Shaping a minibinder for a MarR family regulator

The target is a DNA-binding transcriptional regulator of the MarR family, from the Terrabacteria group of bacteria, and the sequence used here may be just one domain of it. The site is a mostly helical surface with a few loops, mixing hydrophobic and charged side chains. The binder is a 67-residue minibinder with three helices.

Target sequence: MKDIINMDEIKAIDEIYHEIVFASQRGDIGIFTDKLKGVTTIEISILEIIHKNPDIILREIVNILGIPNSTLTNAINRLEKRNLVNRTISKRDKRSFGLELTQEGKLAQKEHKNGEKLLWQKLLNPLEKEERTVFLRCLRKIANNLKETNPKASY

Starting binder: MSRETRRIRRKAHRVLRRLLAGDDSVSDEEVDSIIEAMLNAEYAGPFFELLLALIQSQREKRKKRRQ

Here is the predicted structure of the unmutated complex.
Amino acid sequence: MKDIINMDEIKAIDEIYHEIVFASQRGDIGIFTDKLKGVTTIEISILEIIHKNPDIILREIVNILGIPNSTLTNAINRLEKRNLVNRTISKRDKRSFGLELTQEGKLAQKEHKNGEKLLWQKLLNPLEKEERTVFLRCLRKIANNLKETNPKASY
Amino acid sequence: MSRETRRIRRKAHRVLRRLLAGDDSVSDEEVDSIIEAMLNAEYAGPFFELLLALIQSQREKRKKRRQ
């Protein structure tokens, strides 16, 4: 039987997480450029999903994110208004709207990924190789658990 | 990070602690409310996204357990 995660472990993780976030953002003001200023968490998630799934339709994004259709529609409208995404006629189903990144959306996604790469480089730099291997193994377990508990089979 | 985003993060952490402890007094509305607030908060990086994903995972686990 796995032991129960105690509240001291949760408190420690939260405190360490806050320290990492605070230190990273104080030193990283220029990593997230003007193209990402004011962009919400759901909007960033949508850009990444479209980037990874070039023929995706709105219903599929709703399923991936587990959000109400109106919440997604509002976020897509904001992204269109910023000229980061376009609605298209879906290549798979002409009755469905597809989504694609504009040129500005592709640049914004690239800047997002570059910022994340720089952040991870800073975070991993003090770790020895063996420590990085264990860290990645632990993150993989967490990621797999999240995949098992999210809506699945509908992708 | 804005003051509002920090408040949302602190509340999200409290909700996650309660969900992990199996505290069934955390209402579905409270859980859904914090998820929506986090999604609409300004982008705060991958660790904020991780906290959100953990809460979403616990919500789904709780729904399956109650059904």

At the start, the binder's first helix lies near the target's D14, Y17 and H18. The end of its second helix and the following loop meet the target around V39 to I44, and its third helix begins against a hydrophobic patch that includes the target's I20, V21 and L123. Each candidate carries one mutation in the binder and is compared with the best design so far. All structures and binding effects here are computed, not measured, and may be mistaken.

What happens with M38D, in the binder's second helix? The mutation is computed to be unfavorable. The methionine only grazes the target's T41, and with aspartate there is no reliable model of the complex. So slight a contact explains little, though aspartate is a poor helix former and may unsettle this part of the binder. M38 stays.

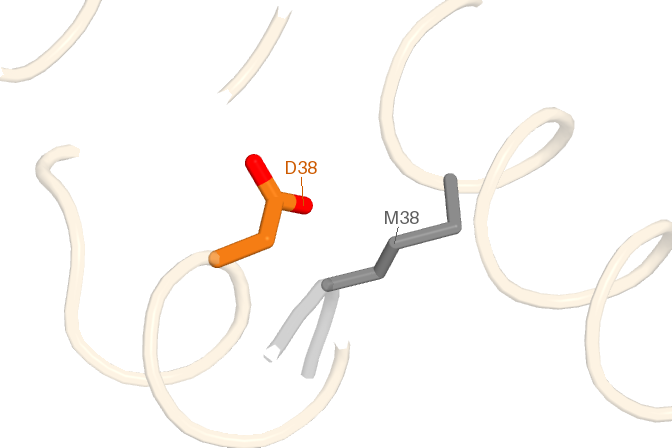
A close-up of M38D, with no target residue near enough to be drawn; in these views the old side chain is gray, the new one orange and the target's residues blue. Dashes in these pictures mark polar contacts in a single prediction; the text follows the consensus of the predictions, so the two can differ.

How does L39W fare, one position along? It is expected to enhance affinity. The leucine rests against the target's I42 and shares a backbone hydrogen bond with it. Tryptophan keeps both interactions and also reaches the target's T41, L65 and I67. Its broad ring probably covers a hydrophobic surface that leucine is too small to span, and this candidate becomes the best design so far.

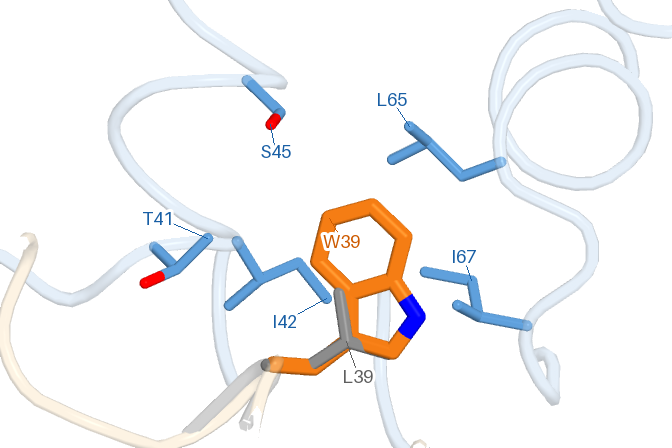
L39W beside the target's T41, I42, S45, L65 and I67.

What about S57Y, in the third helix? Predicted affinity is about the same. The serine's hydrogen bond to the target's T149 gives way to tyrosine packing against L146 and T149. Elsewhere, the binder's R9 picks up the target's Q25, while its F47 stops packing against the target's Y17. These gains and losses may simply cancel, and the serine is kept.

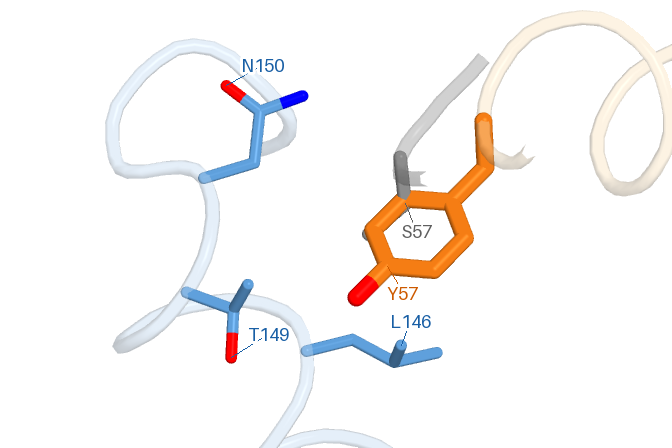
S57Y with the target's L146, T149 and N150.

What does L52P do in the same helix? It is computed to be strongly unfavorable. The leucine has only a glancing contact with the target's T41, yet the proline version cannot be placed on the target with confidence. Proline lacks the amide hydrogen that a helix needs for its backbone bonding, so the likely cause is damage to the binder's own structure. The mutation is dropped.

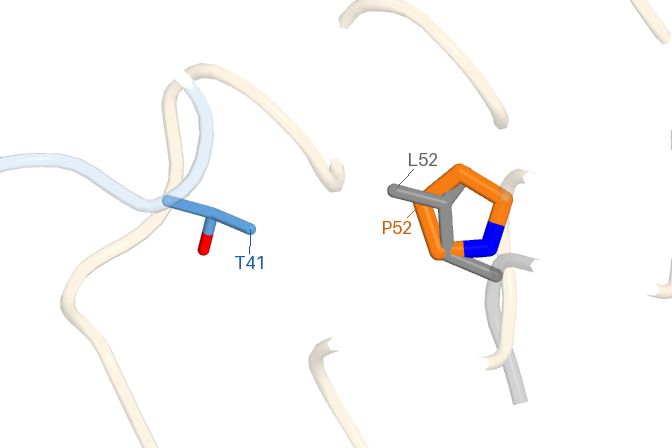
L52P laid onto the earlier design's pose, with the target's T41.

And F47Y, near the start of the third helix? This mutation is expected to reduce affinity. The phenylalanine sits among the target's Y17, I20, V21 and L123, and its backbone hydrogen-bonds to Y17. With tyrosine, the bound arrangement becomes uncertain. The only chemical difference is a hydroxyl, which may be crowded or left without a polar partner in these greasy surroundings. F47 remains.

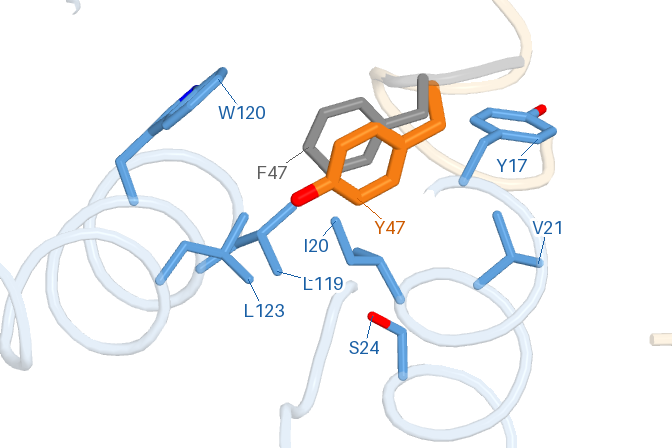
F47Y among the target's Y17, I20, V21, S24, L119, W120 and L123.

How does the first helix respond to R9Y? The change is computed to be favorable. In the best design so far, the arginine merely brushes the target's H18 and V21, whereas tyrosine lies against Y17, H18, V21 and F22. The binder's R6 also gains contact with the target's F22, and its H13 hydrogen-bonds to the target's D14. A flat ring seems to suit this aromatic stretch better than a flexible, charged chain does. R9Y is carried forward alongside L39W.

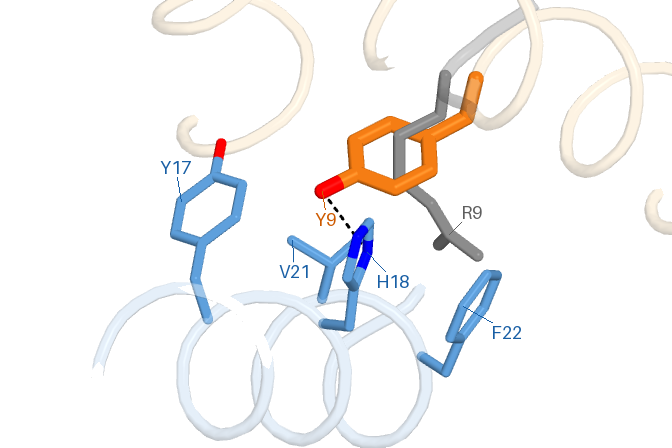
R9Y next to the target's Y17, H18, V21 and F22.

What comes of E42H, in the loop between the second and third helices? It is computed to be roughly neutral. The glutamate touches the target's G38 and hydrogen-bonds to its backbone, while histidine keeps only the touch. The binder's R59 gains a hydrogen bond to the backbone of the target's G66, and its Y43 loses one to the target's E116. With no clear net gain, the glutamate stays.

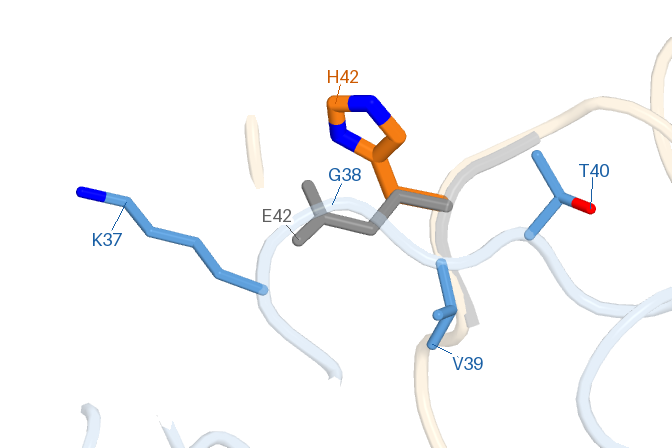
E42H near the target's K37, G38, V39 and T40.

Where does E42R lead? Again, little change in affinity is expected. Arginine gives up the hydrogen bond to the target's G38 and only skims G38 through T41. The binder's R59 bonds to the target's G66 and its M1 meets F22, but its Y43 loses touch with F32. Since even reversing the charge has so little effect, charge probably matters little here. The mutation is not kept.

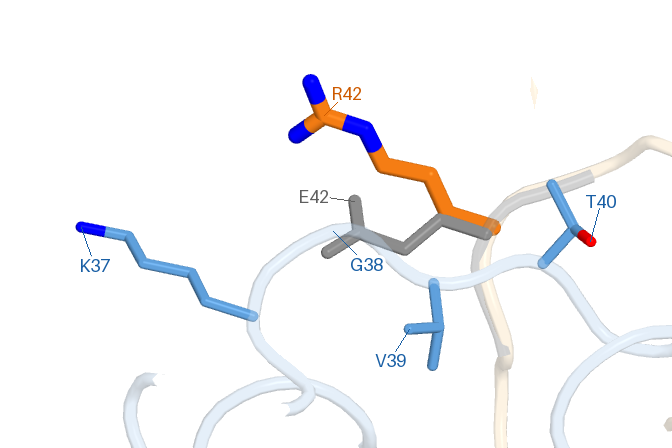
E42R near the target's K37, G38, V39 and T40.

What if W39L puts the leucine back, now that Y9 is present? A reduction in affinity is expected. The backbone hydrogen bonds to the target's T41 and I42 survive, but the packing shrinks to I42 alone, leaving T41, L65 and I67 behind. The binder's M1 and R59 make the same new contacts as in the previous candidate, without making up the difference. This supports the idea that the large ring's reach is what counts, and W39 is retained.

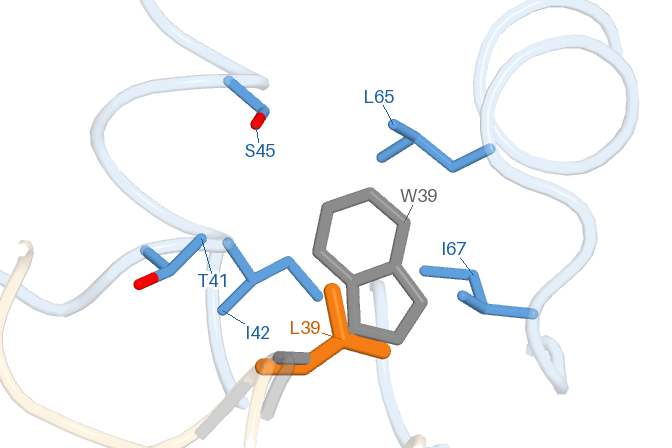
W39L beside the target's T41, I42, S45, L65 and I67.

How does Y43N play out in the loop? It is computed to be unfavorable. The tyrosine nestles among the target's F32, T41, I44 and H112 and hydrogen-bonds to E116. Asparagine keeps the backbone bond to the target's V39 and adds one to R26, but packs only against I44. Farther off, the binder's L54 and K61 lose the target's L146 and T149, respectively. The small amide apparently cannot fill the ring's space, so Y43 stays.

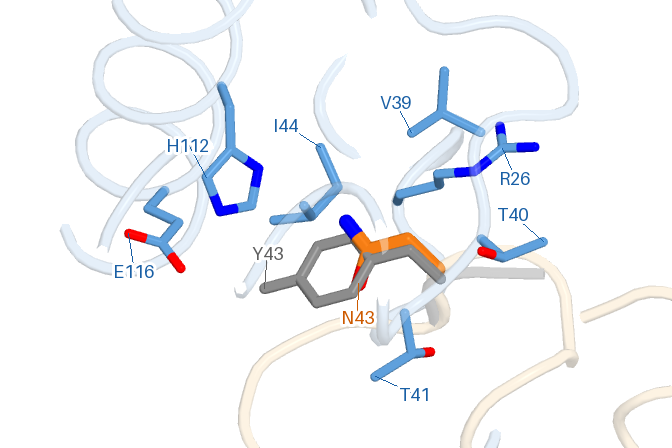
Y43N with the target's R26, V39, T40, T41, I44, H112 and E116.

What is the effect of E42P in the same loop? This mutation is expected to enhance affinity. Proline loses the glutamate's contacts with the target's G38 and sits only lightly against V39, T40 and T41, while the binder's K61 lets go of the target's T149. The bond from the binder's R59 to the target's G66 appears, but it also does with histidine and arginine, so the contacts do not account for the gain. Proline may instead stiffen the loop in a shape that fits the target. E42P joins the best design so far.

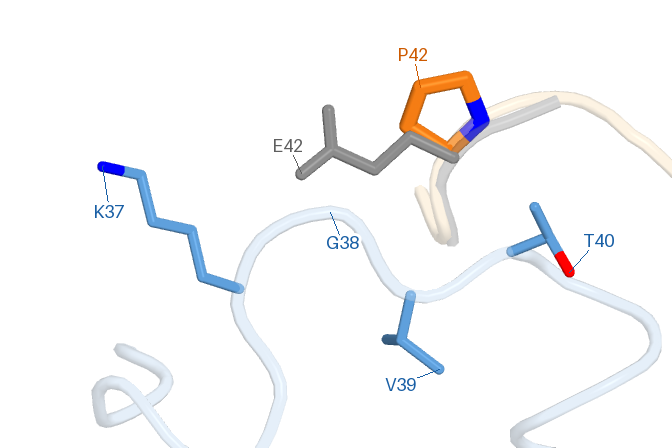
E42P near the target's K37, G38, V39 and T40.

Does S33A, in the second helix, make a difference? The computed effect is negligible. Neither serine nor alanine has a lasting contact with the target. A salt bridge between the binder's R17 and the target's D14 disappears, with no evident cost overall. The serine is left in place.

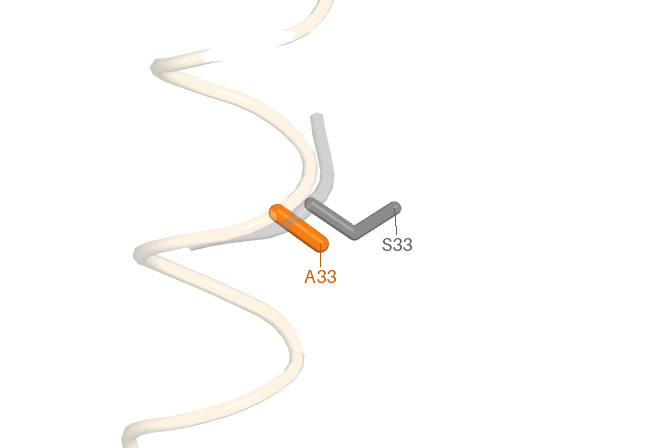
S33A, with no target residue close enough to be drawn.

How about E49R, in the third helix? It is computed to be favorable. The glutamate hardly reaches the target's T41 and S45. Arginine lies along T41, hydrogen-bonds to S45 and forms a salt bridge with the target's E48. This area is acidic, and in the starting design the binder's E49 sits close to the target's like-charged E116, so a long, positive side chain is plausibly the better match. E49R is carried forward.

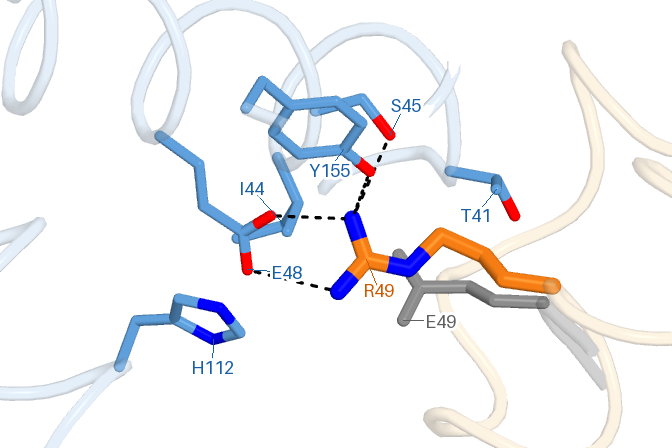
E49R with the target's T41, I44, S45, E48, H112 and Y155.

What does N40Y bring at the end of the second helix? It is expected to reduce affinity. Asparagine is in faint contact with the target's T40, I42 and R78, and tyrosine is no more engaged, skimming T40, T71 and R78. Meanwhile, the binder's R17 loses its salt bridge to the target's D14, and its F47 loses both packing and a backbone hydrogen bond to the target's Y17. The added bulk may shift the binder without finding a surface of its own. N40 stays.

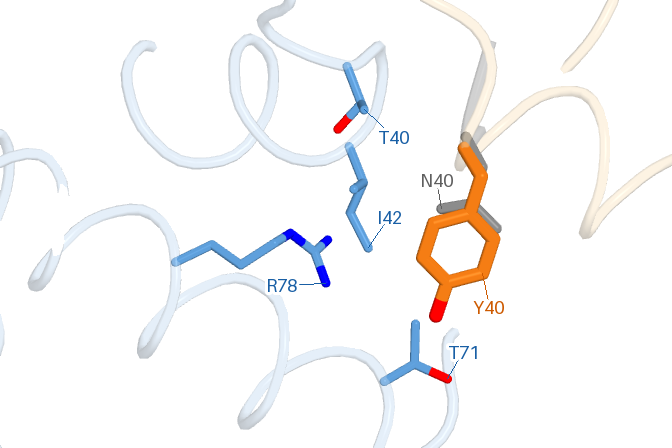
N40Y near the target's T40, I42, T71 and R78.

What follows from Y9A, in the first helix? The mutation is computed to be unfavorable. Tyrosine covers the target's Y17, H18, V21 and F22 and here also hydrogen-bonds to H18, while alanine just grazes Q25. The binder's F47 also loses its hold on the target's Y17, although its Y43 gains a hydrogen bond to H112. Tyrosine thus does better than both arginine and alanine, which suggests that the ring itself is valuable. Y9 is kept.

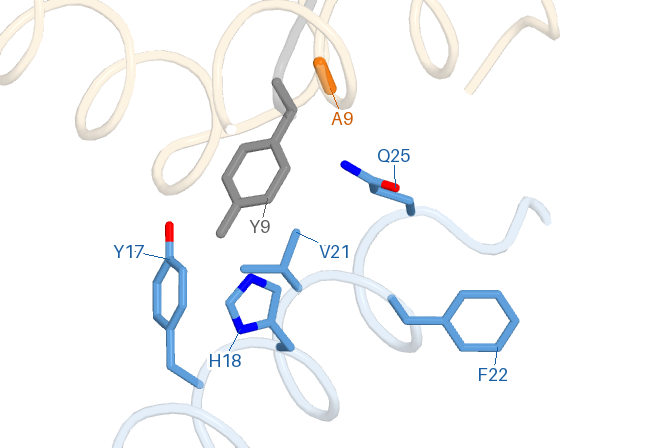
Y9A with the target's Y17, H18, V21, F22 and Q25.

And how does Y43R fare in the loop? A large reduction in affinity is expected. Arginine keeps the backbone bond to the target's V39, packs against F32 and I44, and hydrogen-bonds to H112. It loses the tyrosine's packing on T41, H112 and E116, along with the hydrogen bond to E116. The binder's R49 also loses its bond to the target's S45, while its H13 and P46 gain contact with D14 and W120, respectively. The contacts alone do not explain so large a drop, but with asparagine also unfavorable, this partly hydrophobic recess seems to prefer the aromatic ring. Y43 stays.

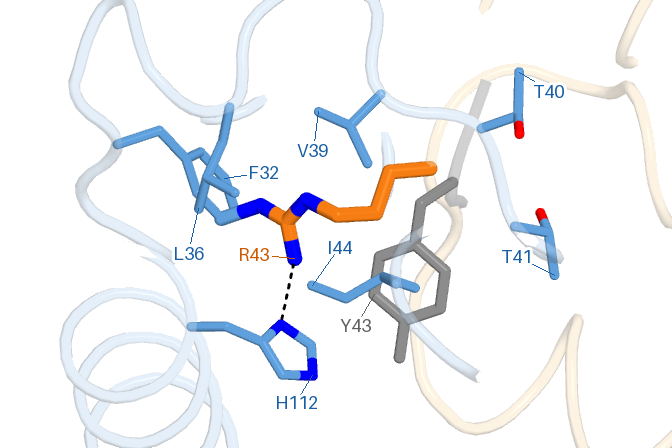
Y43R among the target's F32, L36, V39, T40, T41, I44 and H112.

The best design overall carries R9Y/L39W/E42P/E49R. It is computed to be far more favorable than the starting binder, and its interface is predicted with confidence.

Final binder: MSRETRRIYRKAHRVLRRLLAGDDSVSDEEVDSIIEAMWNAPYAGPFFRLLLALIQSQREKRKKRRQ

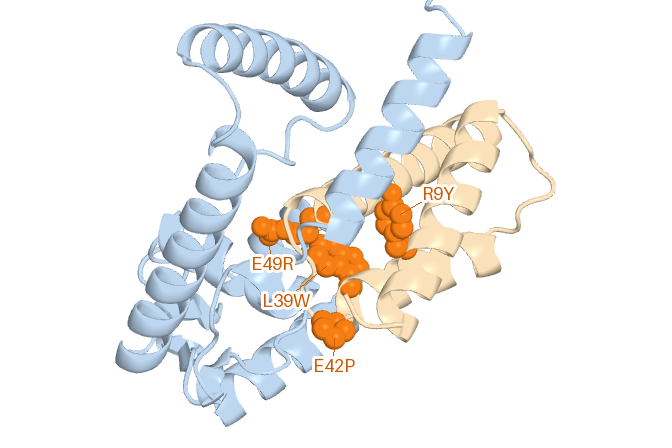
The whole final complex, with the target in pale blue, the binder in pale orange and the side chains that differ from the start as orange spheres.

For this target, the predictions favor a binder anchored by aromatic side chains, each matched to its own patch. Binder position 9 suits a tyrosine across the target's Y17, H18, V21 and F22, and position 39 suits a tryptophan that reaches from T41 and I42 to L65 and I67. Position 43 does best with tyrosine, packed against the target's I44 and H112 and bonded to E116. Position 47 prefers the plain ring of phenylalanine among the target's Y17, I20, V21, W120 and L123. Around these anchors, the models favor arginine at 49, facing the target's S45 and E48, and proline at 42, in the loop whose backbone pairs with the target's V39 and T41.

The predictions argue against smaller side chains at 9, 39 or 43, arginine at 43 and an added hydroxyl at 47. They also disfavor aspartate at 38, tyrosine at 40 and, especially, proline within the third helix at 52. The mutations tried at 33 and 57 make little computed difference. Here an added ring is expected to help where it finds a broad hydrophobic surface to cover, and a proline where it can steady a loop without breaking a helix.